# Fitting a nanobody to a HicA family toxin

A phenylalanine in a loop near the toxin's C-terminus marks this binding site, which also takes in the N-terminal helix and its leucine, arginine and serine side chains. The target is a bacterial HicA family toxin from a type II toxin-antitoxin system, and the binder is a nanobody. All structures and binding effects described here come from computational prediction, with no laboratory measurement behind them.

Target sequence: MPHQHLRTLSQLFAHPTSHNIHWRDVIHLFNTLGGTTEQTKHDHLKVKFTDREMTFPIPRGSGSTLQSDHEISAIRRFLKECGFAPSEPSA

Starting nanobody: QVQLAESGGGLVQPGGSLRLSCSASGGTSSIFVMGWYRQAPGKQRELVASILAARRTVTNYADSVKGRFTISRDNVEKRVYLEMNNLKPEDTAVYYCNAMNGNRDYWGQGTQVTVSS

In silico complex, binder last:
Amino acid sequence: MPHQHLRTLSQLFAHPTSHNIHWRDVIHLFNTLGGTTEQTKHDHLKVKFTDREMTFPIPRGSGSTLQSDHEISAIRRFLKECGFAPSEPSA
Amino acid sequence: QVQLAESGGGLVQPGGSLRLSCSASGGTSSIFVMGWYRQAPGKQRELVASILAARRTVTNYADSVKGRFTISRDNVEKRVYLEMNNLKPEDTAVYYCNAMNGNRDYWGQGTQVTVSS
């Protein structure tokens, strides 16, 4: 059986953009990669890795899917800065 | 399309070691995760180990192989290795290389590992 968390990472960088990615799976992915996550006031998710942190607005209820290319692009950029993106550009 | 080729399987005695290798060719620029699965007769295919193909190394192992198996990758090529030490008869299986590219999985043909006296 494939590991769901690493599949989520692969899906985040897929082209065309996937609309079947749940925030719950993204949060789990961050934790699997060694990040710490904390939901703050006003429905925000703070994510920390050793040398970087970012805050994302997220919908209430962890069952929600990523809704926009802007959300996915922001997550991609953060993961790339943290060193978890593919070594070559995505198509 | 991605093509995967495994090598390194064989027959070995309990306590022995083997090193599996897998190379990816074709449209490999989007491969993100590579790994090894295994399937013994009458059992479901199970994850053995996986590795992120990125600047930072992230590995995962099945509990049954932790401390005995090590997955690694070539930094330049899309190639992964599985070093298997202290092999046991229950490790006997066909080992398959896997690569993930977005929503797609790619599989090799499999290589037989047999651990027997």

Residues are numbered sequentially along each chain, without an antibody numbering scheme. Every mutation is in the binder, and each trial is compared with the parent sequence, meaning the best design up to that point.

## Trial 1: R56Y+D105Y

The predicted binding call for R56Y+D105Y is a loss. In the parent sequence, Arg56 in CDR2 hydrogen-bonds to the backbone of target Cys82 and Gly83 and rests against Phe84, while Asp105 in CDR3 forms a salt bridge with target Arg7. The variant has no reliable pose. Tyrosine cannot supply either charge, but the two mutations cannot be judged separately.

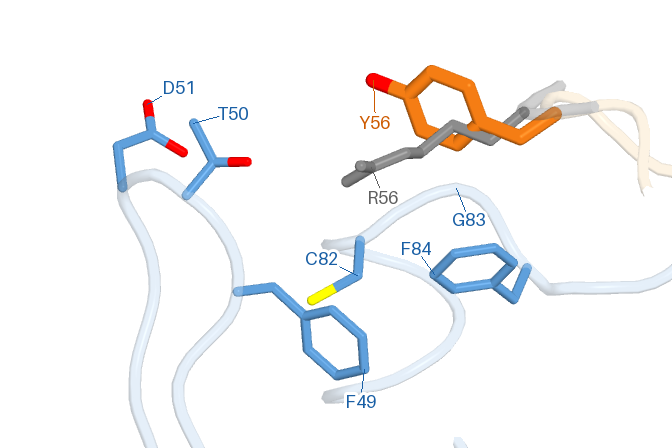
R56Y near target Cys82, Gly83 and Phe84, with the old side chain gray, the new one orange and target residues blue. Throughout, dashed lines are the polar contacts of just the one model drawn; the text counts only contacts that most of the models share.

## Trial 2: S29T+F32A

If S29T+F32A is engineered into this binder, the target is expected to find it a tighter partner. In CDR1, Phe32 lies against target Leu9, Ser10, Phe13 and Pro86, and Ala32 keeps only Ser10 and Pro86. Thr29 trades serine's contact with target Glu88 for a faint one with Pro89. Fewer contacts do not explain a gain, though the ring may have crowded this surface. Both mutations are carried forward.

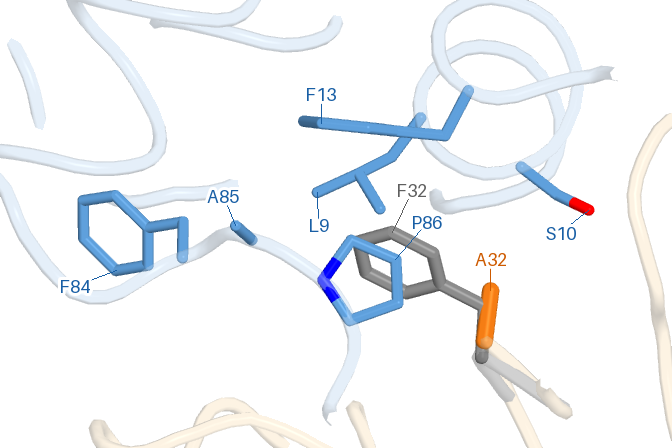
F32A beside target Leu9, Ser10, Phe13 and Pro86.

## Trial 3: L52F+A54V

Due to L52F+A54V, the modelled interaction is undermined. In CDR2, Leu52 touches target Leu9 and Phe84, whereas Phe52 leaves Phe84 and spreads across Leu6, Leu9, Leu29, Thr32 and Leu33. Val54 keeps alanine's contact with target Phe84 and adds Ala85, while framework Tyr37 loses target His3. The added bulk may suit this hydrophobic patch chemically yet hold the binder in a poorer position.

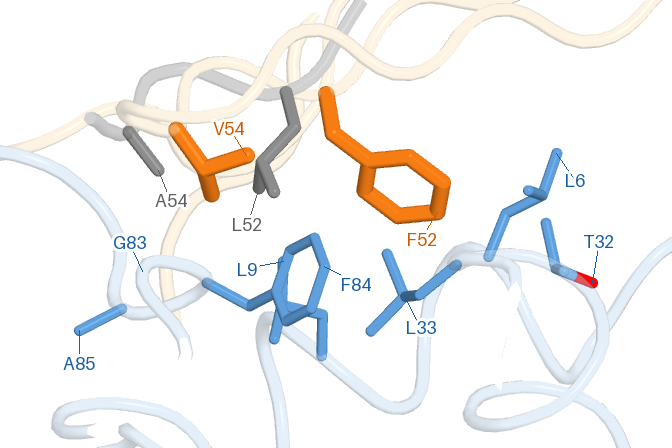
L52F+A54V among target Leu6, Leu9, Leu33 and Phe84.

## Trial 4: M100D+G102D

The M100D+G102D variant is assessed here, and its predicted binding is far weaker than that of the parent sequence. In CDR3, Met100 rests against target Arg7, and the Gly102 backbone hydrogen-bonds to target Ser10. With the aspartates, no dependable pose emerges. Acids might look attractive near arginine, but burying them is costly, and replacing glycine restricts the loop's shape.

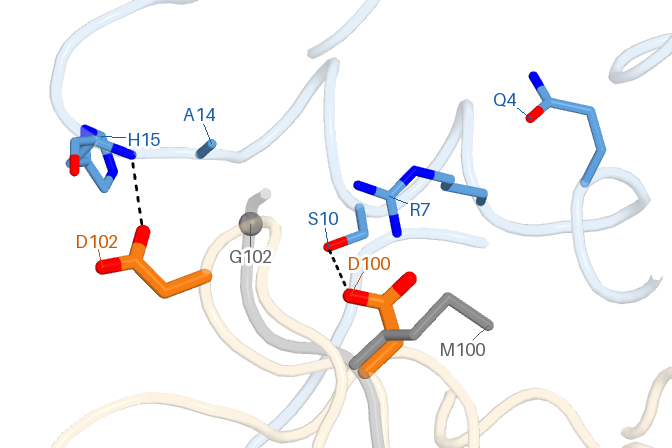
M100D+G102D near target Gln4, Arg7 and Ser10.

## Trial 5: N103G

The N103G variant is predicted to bind less avidly than the parent sequence. Asn103 in CDR3 only grazes target Gln11, Ala14 and Ser18. Gly103 makes a backbone hydrogen bond to target Ser10, and binder Ser30 and Lys78 gain contacts with target Pro86 and Pro89, respectively. These gains do not account for the loss; perhaps glycine leaves the loop too flexible.

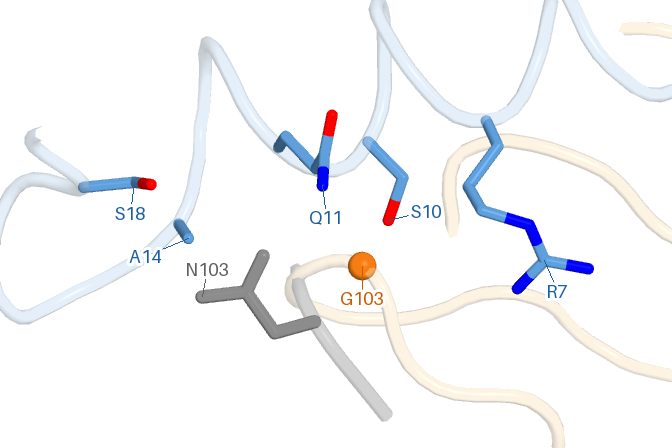
N103G near target Ser10, Gln11, Ala14 and Ser18.

## Trial 6: R56T+V58A

The computed verdict on R56T+V58A is a large loss. Binder Arg56 holds the target's Cys82 to Phe84 stretch, and Val58 sits against target Leu33 and Phe84. With both shortened, the complex cannot be placed with confidence. The pair plausibly strips polar and hydrophobic support from the same patch.

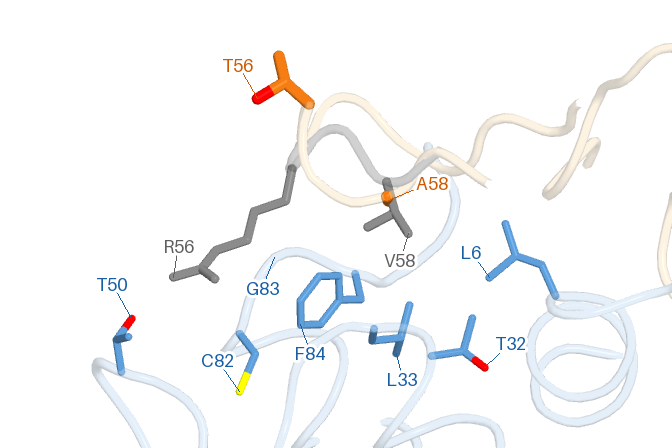
R56T+V58A laid onto the earlier design's pose, near target Leu33, Cys82, Gly83 and Phe84.

## Trial 7: L52T+A53L

With L52T+A53L built in, the target is expected to find the binder a tighter partner. Thr52 touches target Leu6 in place of leucine's Leu9 and Phe84, and Leu53 keeps alanine's backbone hydrogen bond with target Ser87. In the framework, Leu47 moves from target His3 to Gln4, and Tyr37 also leaves His3. A smaller residue 52 may let CDR2 settle better, although neither mutation is tested alone. Both join the parent sequence.

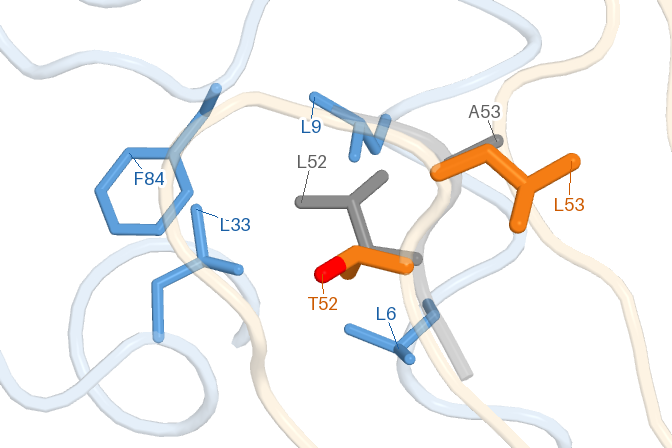
L52T+A53L near target Leu6, Leu9, Leu33 and Phe84.

## Trial 8: N103L+D105S

N103L+D105S severely undermines the predicted interaction. Leucine replaces binder Asn103 beside target Gln11, Ala14 and Ser18, and serine removes the charge that pairs binder Asp105 with target Arg7. No trustworthy pose results. The missing salt bridge is a natural suspect, but trial 5 shows that changing Asn103 can be costly by itself.

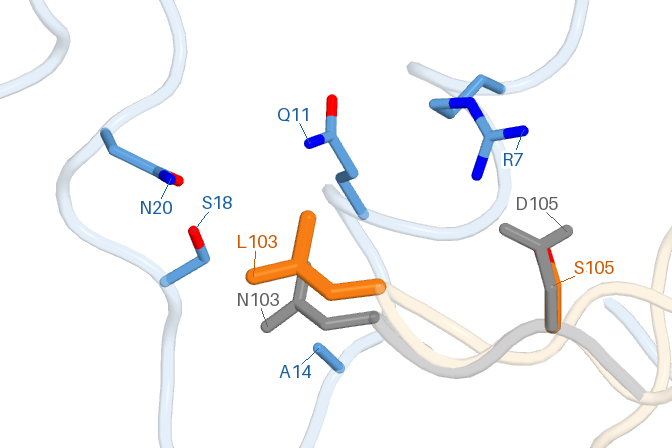
N103L+D105S laid onto the earlier design's pose, near target Arg7, Gln11, Ala14 and Ser18.

## Trial 9: L53A+M100I

For the L53A+M100I variant, modelled binding is far weaker than that of the parent sequence. Ala53 preserves the backbone bond with target Ser87. Met100 lies against target Gln4 and Arg7, whereas Ile100 touches Arg7 and Ser10. Binder Tyr37 and Leu47 also lose target Gln4, and binder Arg56 packs less against target Cys82. Branched isoleucine may fit poorly here, and undoing A53L may add to the cost.

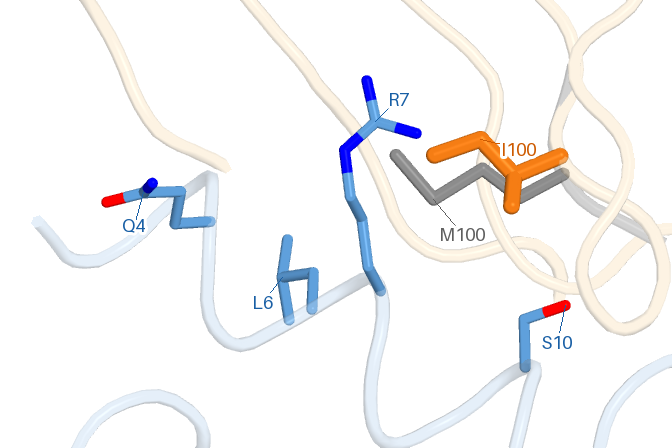
M100I beside target Gln4, Arg7 and Ser10.

## Trial 10: S30R+M100I

The S30R+M100I variant is expected to bind less avidly than the parent sequence. Ser30 in CDR1 merely brushes target Pro86 and Ser87, while Arg30 reaches a hydrogen bond with target His15. Ile100 again leaves target Gln4, now touching His3, Arg7 and Ser10, and binder Tyr37 and Leu47 shift to His3. A second loss involving M100I casts suspicion on it without isolating it.

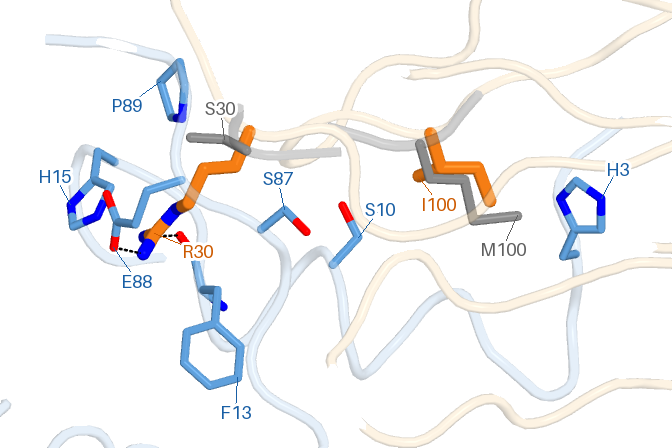
S30R+M100I near target His3, Ser10 and His15.

## Trial 11: S50D+L53P

The predicted call for S50D+L53P is a large loss. Binder Ser50 hydrogen-bonds to target Gln4, but Asp50 only skims His3 and Leu6. Pro53 touches target Leu9 and Pro86 and loses the backbone bond with Ser87, possibly because proline has no amide hydrogen to donate. The pose shifts, bringing binder Ile31 onto target Ser10, Phe13 and Ala14 while binder Ala32 loses Ser10 and Pro86.

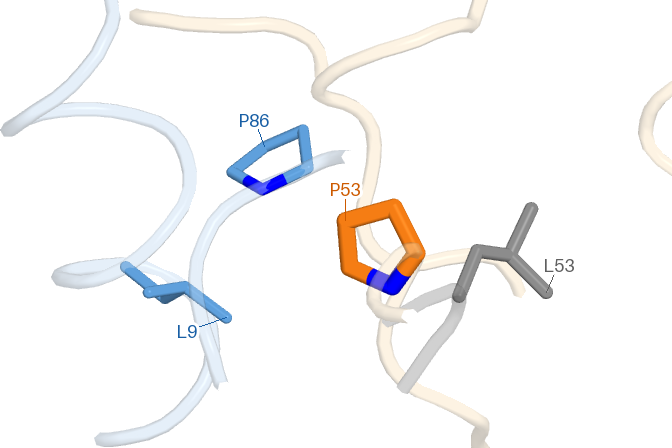
L53P beside target Leu9 and Pro86.

## Trial 12: L53I+M100R

If L53I+M100R is introduced, the target is predicted to find the binder a far looser partner. The parent's Leu53 bonds to the backbone of target Ser87 and its Met100 rests on target Gln4 and Arg7, but the variant yields no credible pose. Arg100 would put a positive charge beside target Arg7, so repulsion is one possible cause.

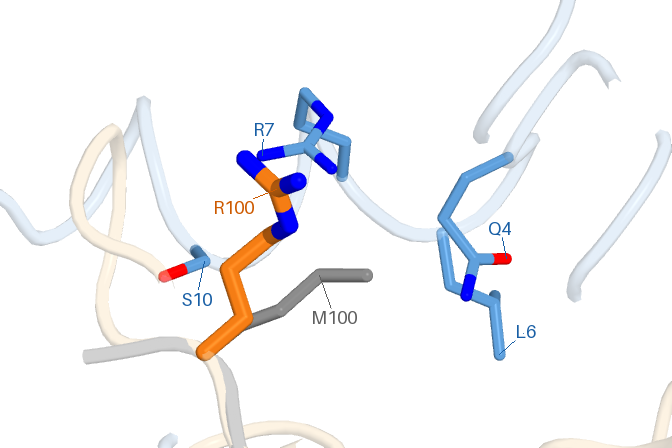
M100R laid onto the earlier design's pose, near target Gln4, Arg7 and Ser10.

## Trial 13: S30L+R56K

Under S30L+R56K, the computed interaction is essentially undisturbed. Leu30, like serine, sits at the fringe, grazing target His15, Pro86 and Ser87. Lys56 reproduces arginine's contacts in this parent: a salt bridge with target Asp51, bonds to the Cys82 and Gly83 backbone, and packing that extends to Phe84. A long, positive side chain appears sufficient here. The parent sequence stays as it is.

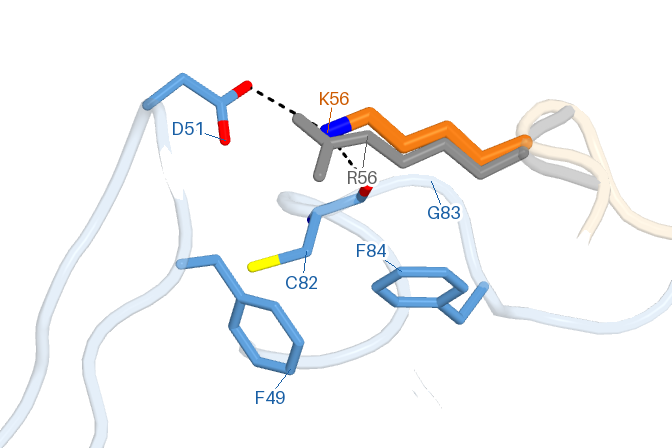
R56K beside target Asp51, Cys82, Gly83 and Phe84.

## Trial 14: L53I

Assessed alone, L53I gives predicted binding on par with that of the parent sequence, and it is not adopted. Ile53 only brushes target Ala85, Pro86 and Ser87, without leucine's backbone bond to Ser87, so that bond seems dispensable in this case. The result also points to M100R as the main cause of the loss in trial 12.

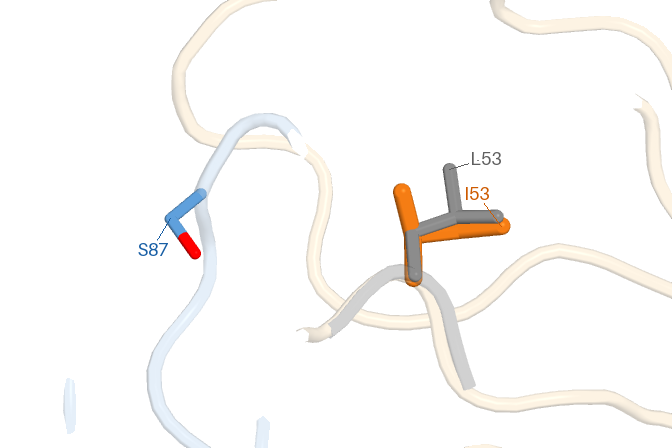
L53I beside target Ser87.

## Trial 15: A54F+M100F

The A54F+M100F variant is expected to bind far less avidly than the parent sequence. Where Ala54 touches only target Phe84, Phe54 also reaches Leu9, Phe13, Ala85 and Pro86. Phe100 keeps target Arg7, leaves Gln4, and gains Gln11 and Ser10, including a backbone hydrogen bond to the latter. The pose shifts, and binder Ala32 loses target Pro86. The rings seem to win their contacts by displacing the binder.

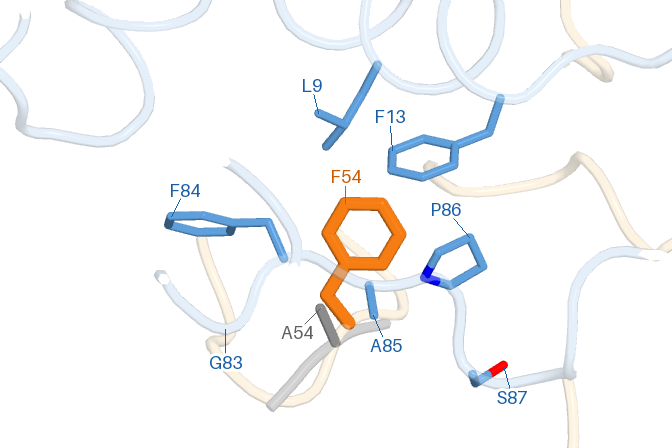
A54F among target Leu9, Phe13, Phe84 and Pro86.

## Trial 16: T57S

The modelled binding call for T57S is a gain. Neither threonine nor serine at this CDR2 position makes a lasting contact with the target. Elsewhere, binder Tyr37 moves its hydrogen bond from target Gln4 to His3, and binder Leu47 and Met100 also meet His3. A similar shift accompanies the loss in trial 10, so the contacts leave this gain unexplained. T57S is carried forward.

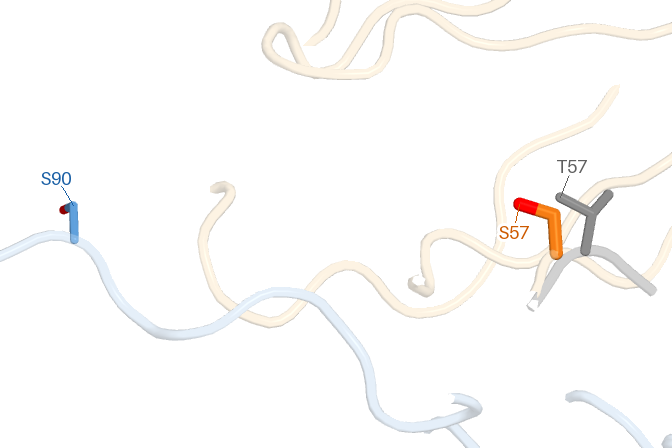
T57S with target Ser90.

## Trial 17: A32V+V33T

Given A32V+V33T, the target is predicted to find the binder a far looser partner. In CDR1, Val32 touches the same target residues as Ala32 now does: Leu9, Ser10 and Pro86. Val33 rests on target Leu6, which Thr33 hardly reaches. Extra bulk at 32 and a hydroxyl facing leucine could each contribute.

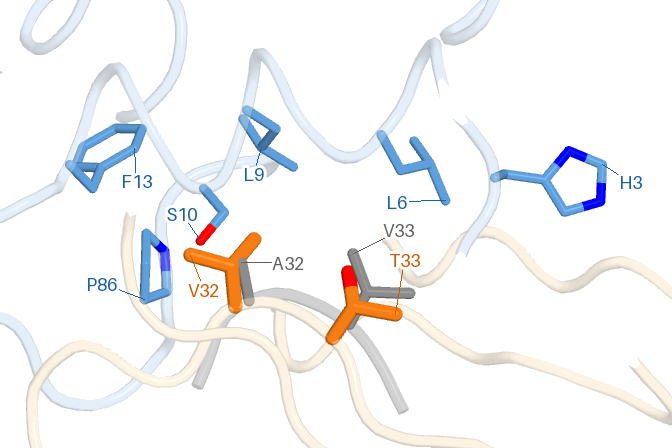
A32V+V33T near target Leu6, Leu9, Ser10 and Pro86.

## The final design

The best design is the one from trial 16, carrying S29T+F32A+L52T+A53L+T57S. It is predicted to bind far better than the starting nanobody, with a confidently modelled interface.

Final sequence: QVQLAESGGGLVQPGGSLRLSCSASGGTTSIAVMGWYRQAPGKQRELVASITLARRSVTNYADSVKGRFTISRDNVEKRVYLEMNNLKPEDTAVYYCNAMNGNRDYWGQGTQVTVSS

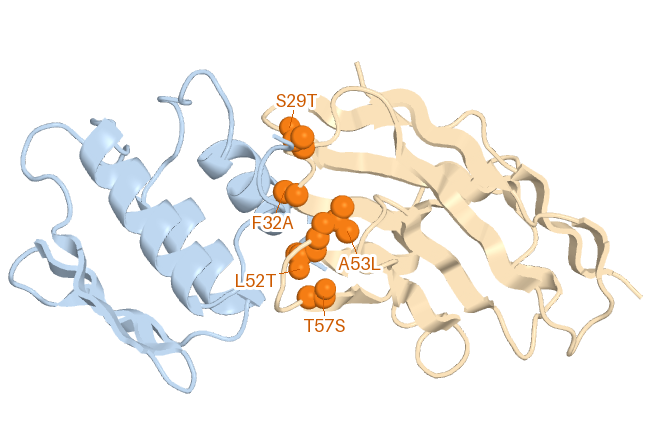
The whole final complex, with the target pale blue, the binder pale orange and side chains that differ from the start as orange spheres.

## What this target wants from a binder

Along the target's C-terminal loop, the predictions favor a long, positive residue at binder position 56, either arginine or lysine, reaching the Cys82 backbone. Binder Ala54 and Val58 provide compact hydrophobic contact with target Phe84. Binder residues 55 and 56 bond backbone to backbone with target Gly83, as Leu53 does with Ser87, though isoleucine is tolerated at 53.

Against the N-terminal helix, they favor modest side chains: binder Ala32, Val33 and Thr52 around target Leu6 and Leu9. In CDR3, the preferred arrangement has flexible, uncharged Met100 and acidic Asp105 on target Arg7, Gly102 bonding to target Ser10, and Asn103 retained. Binder Tyr37, Leu47 and Ser50 meet target His3, and serine is preferred to threonine at binder position 57.

The predictions disfavor extra bulk at binder positions 32, 52 and 54, replacement of Met100, loss of charge at 56 or 105, and the pairing of Asp50 with Pro53. Most of these lessons come from paired mutations, so individual assignments remain inferences. Across the trials, a close fit with small side chains tends to fare better than wider contact made by large ones.